The binder covers a patch of strands and adjoining loops on a DUF1850 domain-containing protein from Pseudomonadota, a surface that mixes aromatic, aliphatic and charged side chains. Every structure and binding effect described here is computed rather than measured.

The target sequence is: MPLCILAAGKTTVLAAAAFTLSWTHSVEKTRWEEDWRVTPAGLELAAARVEGTGAGMEIPDGAVLKDGMWTYHPALPPQEALRLASSGATVGGWMLCADGNCLTIGAEPAEPVEIRGCED

The binder is a nanobody, numbered sequentially along its chain, and starts as: EVQLVESGGGLVKPGGSLRLSCAASGFTFSDYSMAWFRQAPGKEREFVSAISFGHILLYADSVKGRFTISRDNAKNSLYLQMNSLRAEDTAVYYCAAISPFDWYRITTSGDVWGQGTLVTVSS

Modelled complex:
């Protein structure tokens, strides 16, 4: 099932069943990463990672530190679509990487970015 | 002191609009996911909308297309633009915050709550 990204009025289609979404959290400038899977049940959040300082936040139970990042596994139900507020508040936007292809989304104020699995 | 203070509630006719605000203080606002909940008389508090610290947008089905949540991290403020208001939207609206690692539960609960602001939709 391809991945469809609607951003700034344009739809980008990637032939991928998984993607990584990453961004720099504004005030602490900590890097955050999320691994998502495209499934028939929707978008599944498989893992989340945060830079090893944790920006002063309490690290979740069961998190594993590797390569400067704490990895944990949130229990989020599958999402039909992800909608990202493209307000300009996330400096530099998000980087979405799928199957070796990366693109920057939401770097400028615009309508929300929508990410979903779609039909070919 | 950790505090959320809602404002902007009032009386409005069906089909009208209101904009709710929630001012936050005493914590690093940008690290928190924010949500609106509401409670009508005699009913349980229910989820309305959320915007995560990573800016993921969530809406209850009953408000999709009519309500727009937003946040301004520079002003430590959360907003809810409510359009096409209906009688069933009458409720006390609550602002809530939840820490970044727990944000995945924002549709059911929050760590910090405001006092609420009353919205009445009536002829």
């Amino acid at each position: 099932m391809p991945l469809c990204i609607l951003a700034a009025g344009k739809t980008t289609v990637l032939a991928a069943a998984a993607f990584t979404l990453s961004w720099t959290h504004s005030v602490e400038k900590t890097r955050w990463e999320e691994d998502w899977r495209v499934t028939p049940a929707g978008l599944e959040l498989a893992a989340a990672r945060v830079e090893g300082t944790g920006a002063g936040m309490e690290i979740p139970d069961g998190a594993v530190l590797k390569d400067g990042m704490w990895t944990y596994h949130p229990a989020l139900p599958p999402q039909e679509a992800l909608r990202l507020a493209s307000s300009g508040a996330t400096v530099g936007g998000w980087m979405l990487c799928a199957d070796g292809n990366c693109l920057t989304i939401g770097a400028e104020p615009a309508e929300p970015v929508e990410i979903r699995g779609c039909e070919d | 002191e950790v505090q959320l203070v809602e404002s902007g509630g009032g009386l409005v006719k069906p089909g009208g609009s209101l904009r709710l605000s929630c001012a936050a203080s005493g914590f690093t606002f940008s690290d928190y996911s924010m949500a609106w909940f509401r409670q009508a008389p005699g009913k349980e508090r229910e989820f309305v909308s959320a915007i995560s610290f990573g800016h993921i947008l969530l809406y209850a089905d009953s408000v999709k297309g009519r309500f727009t949540i937003s946040r301004d991290n520079a002003k430590n403020s959360l907003y809810l633009q409510m359009n096409s208001l209906r009688a069933e939207d009458t409720a006390v609206y609550y602002c809530a915050a939840i820490s970044p690692f727990d944000w995945y539960r924002i549709t059911t609960s929050g760590d910090v709550w405001g006092q609420g602001t009353l919205v009445t939709v009536s002829s």

Each variant is compared with the parent sequence, the best design up to that point.

## Variant 1: H55->G

With H55->G, the binder may well bind the target more avidly. In CDR2, H55 rests against target A85 and W94 and makes a backbone hydrogen bond with A85. Glycine gives up the packing but keeps the bond, suggesting that the backbone matters more here than the side chain. The edit is carried forward.

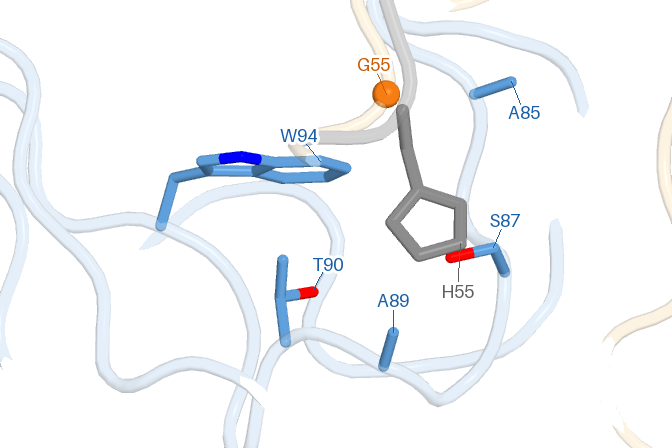
H55->G beside target A85 and W94, with the old side chain in gray, the new in orange and target residues in blue. Only one of the repeated predictions is pictured each time, with dashes for its possible hydrogen bonds; some don't hold up in repeat predictions, and the text doesn't count them.

## Variant 2: G54->A

G54->A is predicted to make the binder bind no differently. This CDR2 position exchanges a backbone hydrogen bond to target W94 for a methyl contact with target W23, and the two plausibly offset each other. The parent sequence stands.

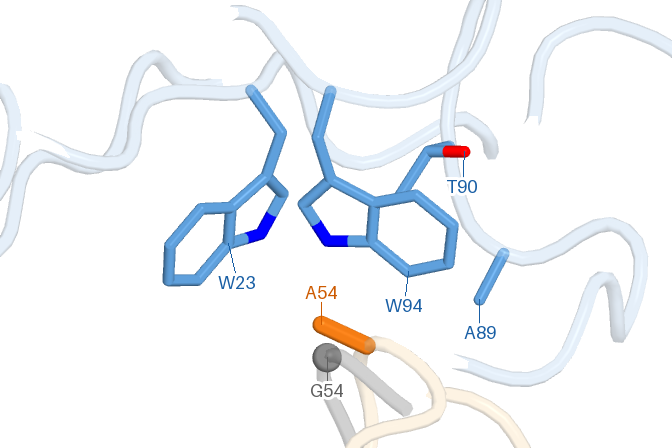
G54->A near target W23 and W94.

## Variant 3: L58->Y + F101->P

L58->Y + F101->P makes predicted binding far weaker. In the parent sequence, L58 of CDR2 only grazes target L76 and Q79, while F101 of CDR3 lies among target W32, V50, Y72 and the M57 to P60 loop. The variant cannot be placed reliably on the target. Proline may distort CDR3, but the effects of the two edits cannot be separated, and neither is kept.

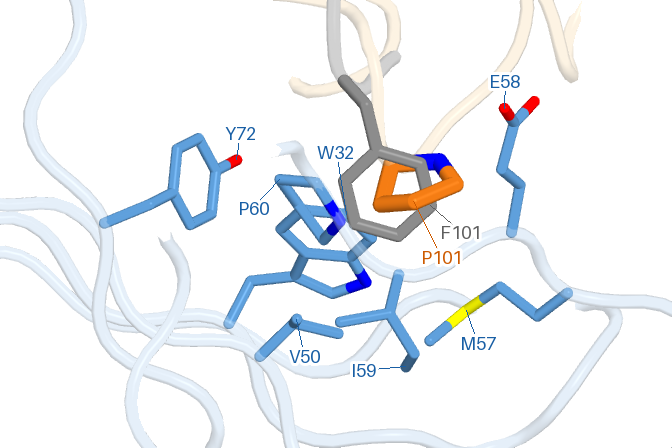
F101->P among target W32, M57, P60 and Y72.

## Variant 4: Y104->L

Against the parent sequence, Y104->L is computed to be far worse. Y104 in CDR3 leans on target P74, and with leucine no dependable binding pose emerges. A shorter, branched side chain may be a poor substitute for a flat ring with a polar tip. Tyrosine stays.

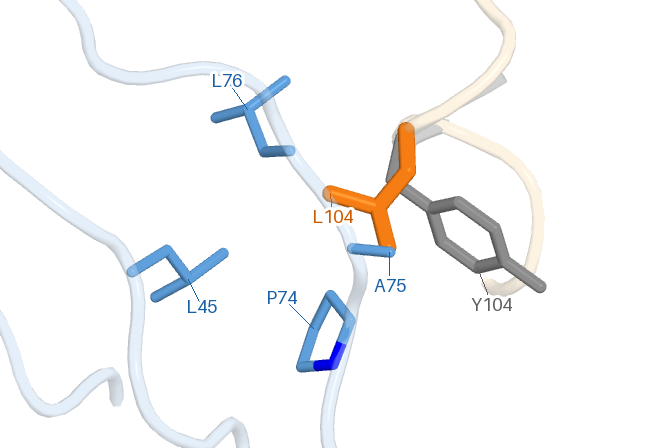
Y104->L beside target L45, P74 and L76.

## Variant 5: D31->L + F53->L + G55->W + I56->G

With D31->L + F53->L + G55->W + I56->G, the binder is expected to bind far less avidly. Beforehand, D31 in CDR1 touches target M57 and sits near the like-charged E28. In CDR2, F53 meets target W23, H25 and W32, G55 bonds to target A85, and I56 contacts target L84. The variant has no convincing pose. Lost packing and crowding by tryptophan are both possible, but no single edit can be blamed, and all are dropped.

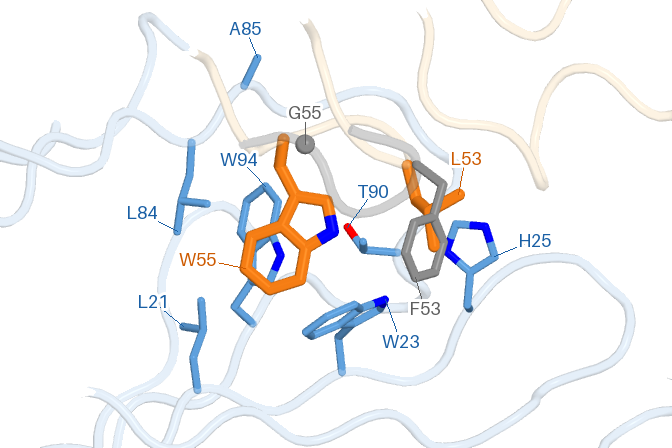
G55->W and F53->L, laid onto the earlier design's pose, near target W23, H25, A85 and W94.

## Variant 6: F53->H

F53->H is predicted to make the binder bind worse. Phenylalanine nestles against the rings of target W23, H25 and W32, whereas the histidine variant's placement is uncertain. This aromatic cluster probably prefers a nonpolar partner, and F53 is retained.

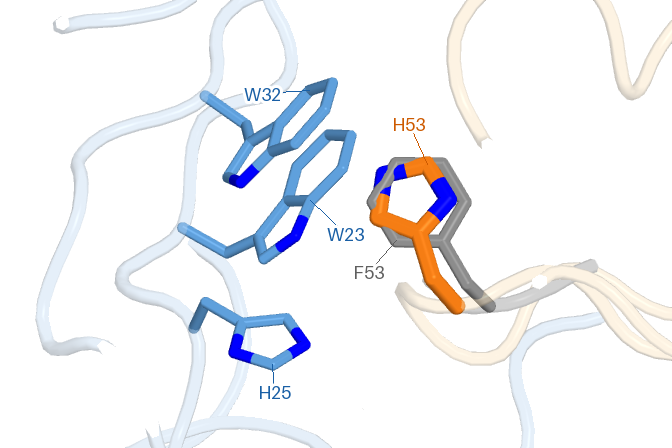
F53->H beside target W23, H25 and W32.

## Variant 7: F101->H

F101->H makes modelled binding stronger. Histidine still packs against target W32, M57, E58 and P60, though no longer against V50 or I59. It also hydrogen bonds to the backbone of target E58, while its own backbone bonds to target Y72. Elsewhere, binder N73 gains a bond to target S87, and binder D31 and P100 lose contact with target M57. Polar bonds at this loop seem to outweigh broad hydrophobic contact. The edit joins the parent sequence.

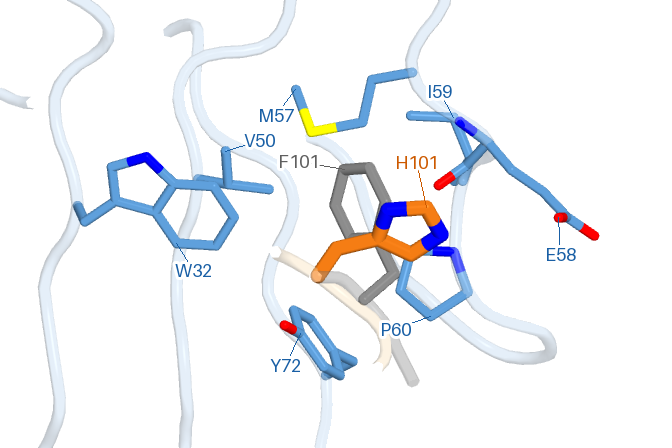
F101->H among target W32, E58, P60 and Y72.

## Variant 8: G55->D

Relative to the parent sequence, G55->D is computed to be worse. Aspartate keeps the backbone bond with target A85, adds packing against target A85, S86, S87 and W94, and hydrogen bonds to S87. Binder N73 loses its own bond to S87, though other contacts appear elsewhere. The contacts alone do not explain the decline; partly burying a charge may cost more than they return. Glycine stays.

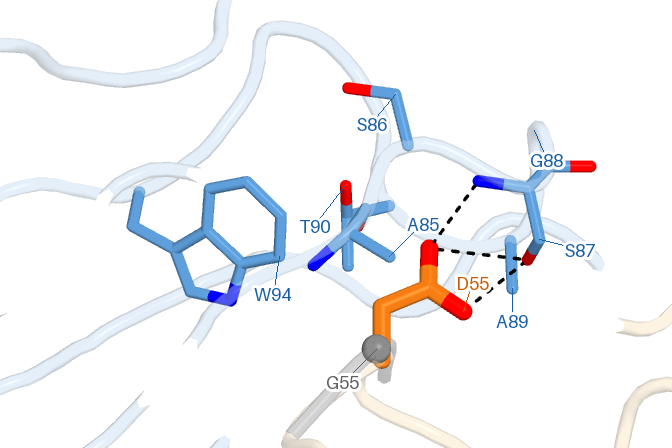
G55->D beside target A85, S87 and W94.

## Variant 9: D31->S + G54->A + P100->G + T107->I

With D31->S + G54->A + P100->G + T107->I, the binder is expected to bind more avidly. S31 remains peripheral but removes a negative charge near target E28. A54 replaces glancing contacts with packing against target W23 and a backbone bond to target W94. In CDR3, G100 loosens the contact with target W32, while I107 settles against target L76, which threonine only brushes. Binder H101 also gains a bond to target E34. The credit cannot be apportioned, and all four edits are carried forward.

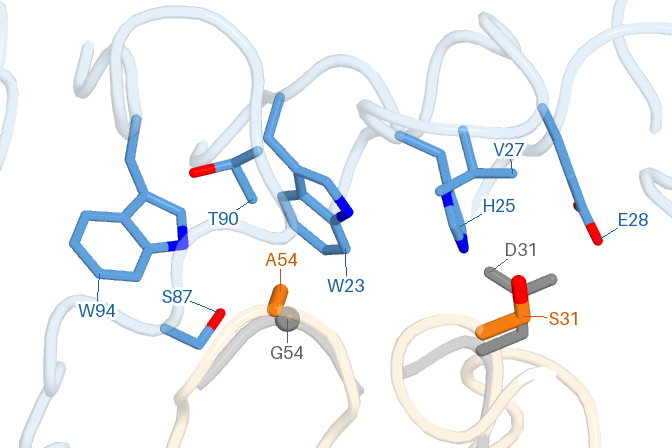
G54->A and D31->S near target W23, H25, E28 and W94.

## Variant 10: H101->A + R105->K

H101->A + R105->K is predicted to make the binder bind far better. Alanine loses histidine's contacts with target W23 and E34, keeps those with W32 and Y72, and forms a backbone-to-backbone bond with target E58. Binder F53 now reaches target M57, and binder D102 reaches target P60 and P74, although a few contacts elsewhere lapse. Neither residue at CDR3 position 105 touches the target steadily. A small residue at 101 may let the loop seat more closely, but neither edit is tested alone. Both are kept.

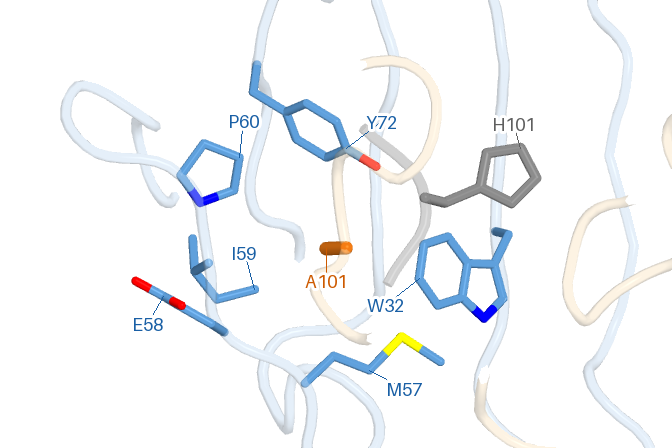
H101->A near target W32, E58 and Y72, with the old binder laid onto the new pose.

## Variant 11: A54->Y

A54->Y makes predicted binding far weaker. Tyrosine still touches target W23 and adds a hydrogen bond to target E34, but binder I56 loses its contact with W23. The large ring probably disturbs the fit of CDR2, and the edit is discarded.

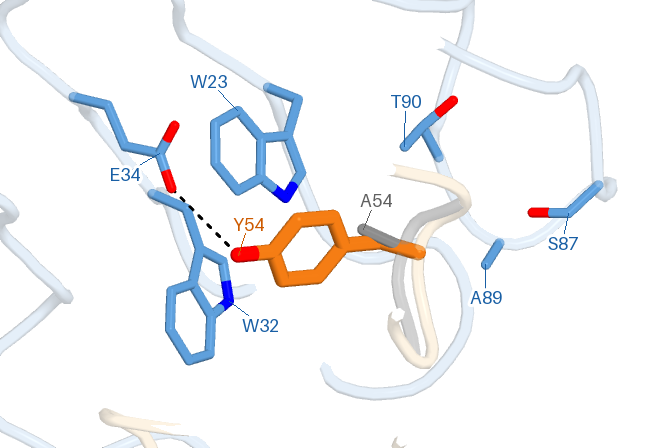
A54->Y beside target W23, W32 and E34.

## Variant 12: Y59->F

Compared with the parent sequence, Y59->F is computed to be about equivalent. Either ring at this CDR2 position lies against target R83, so the hydroxyl appears dispensable. The parent sequence keeps tyrosine.

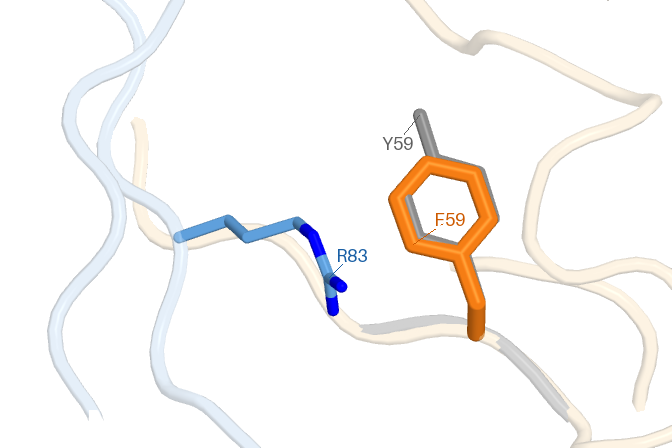
Y59->F beside target R83.

## Variant 13: Y104->H

With Y104->H, the binder is expected to bind less avidly. Histidine preserves the hydrogen bond to target E34 and the contacts with target L45, P74 and L76, but no longer packs against E34. The smaller ring presumably fills this site less completely, and the edit is not kept.

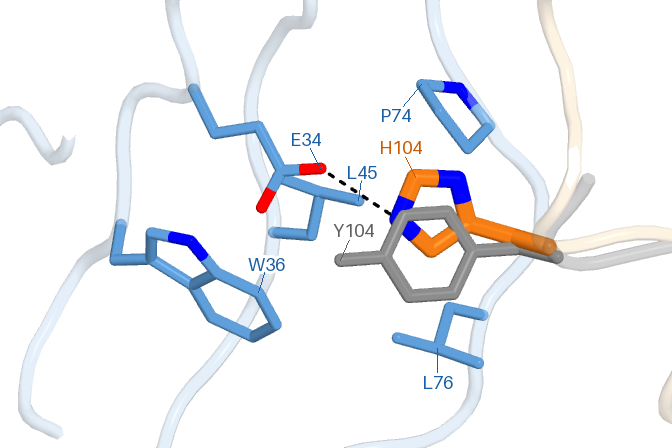
Y104->H among target E34, L45, P74 and L76.

## Variant 14: A54->L

A54->L is predicted to make the binder bind far worse. Alanine fits against target W23, whereas leucine leaves the binder without a trustworthy pose. Together with the tyrosine result, this suggests room for little more than a methyl group. Alanine stays.

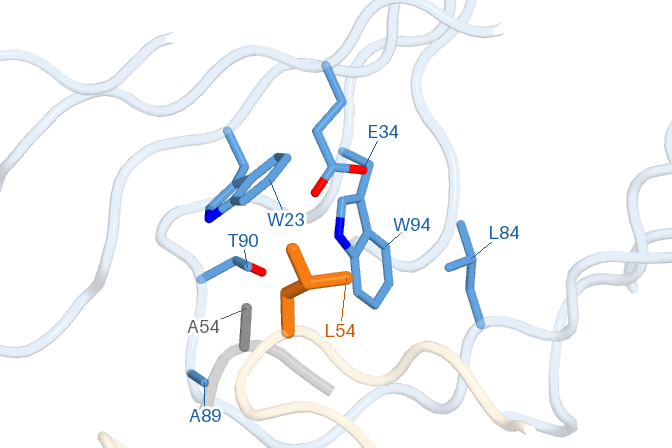
A54->L near target W23, L84 and W94.

## Variant 15: G100->M

G100->M leaves modelled binding about the same. Glycine skims target M57 and E58, and methionine adds packing against E58. A flexible nonpolar chain probably gains little beside a charged loop residue. The parent sequence is unchanged.

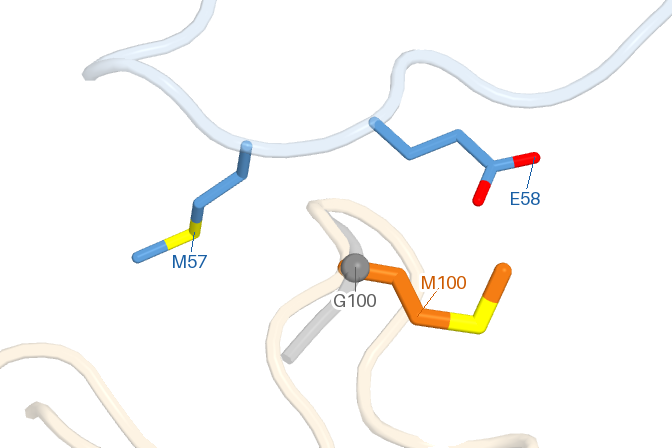
G100->M beside target M57 and E58.

## The resulting design and what the target favors

The best design is variant 10, which carries D31->S + G54->A + H55->G + P100->G + F101->A + R105->K + T107->I relative to the start. It is predicted to bind far better than the starting design, through a confidently modelled interface.

Its sequence is: EVQLVESGGGLVKPGGSLRLSCAASGFTFSSYSMAWFRQAPGKEREFVSAISFAGILLYADSVKGRFTISRDNAKNSLYLQMNSLRAEDTAVYYCAAISGADWYKIITSGDVWGQGTLVTVSS

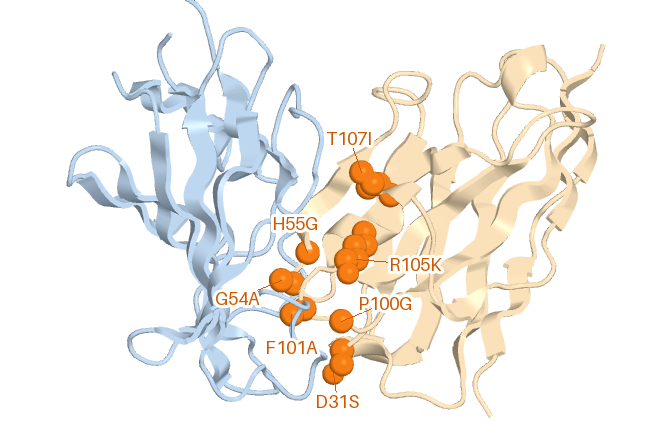
The whole final complex, with the target in pale blue, the binder in pale orange and side chains that differ from the start as orange spheres.

The predictions favor an interface carried by CDR2 and CDR3, with a framework salt bridge from binder K64 to target E80. Two aromatic binder residues appear central: F53 against target H25, W32 and M57, and Y104 against target E34, L45, P74 and L76. Binder I56, L57 and D102 add packing, and either tyrosine or phenylalanine serves at 59.

Where the binder's backbone comes close to the target, the predictions favor small residues: glycine at 55, bonded to target A85, alanine or glycine at 54, and probably alanine at 101, bonded to target E58 and Y72. They argue against bulk at 54, aspartate or histidine at 55, histidine at 53, leucine or histidine at 104 and, less certainly, proline at 101. On this surface, added side-chain contacts do not by themselves mean stronger predicted binding.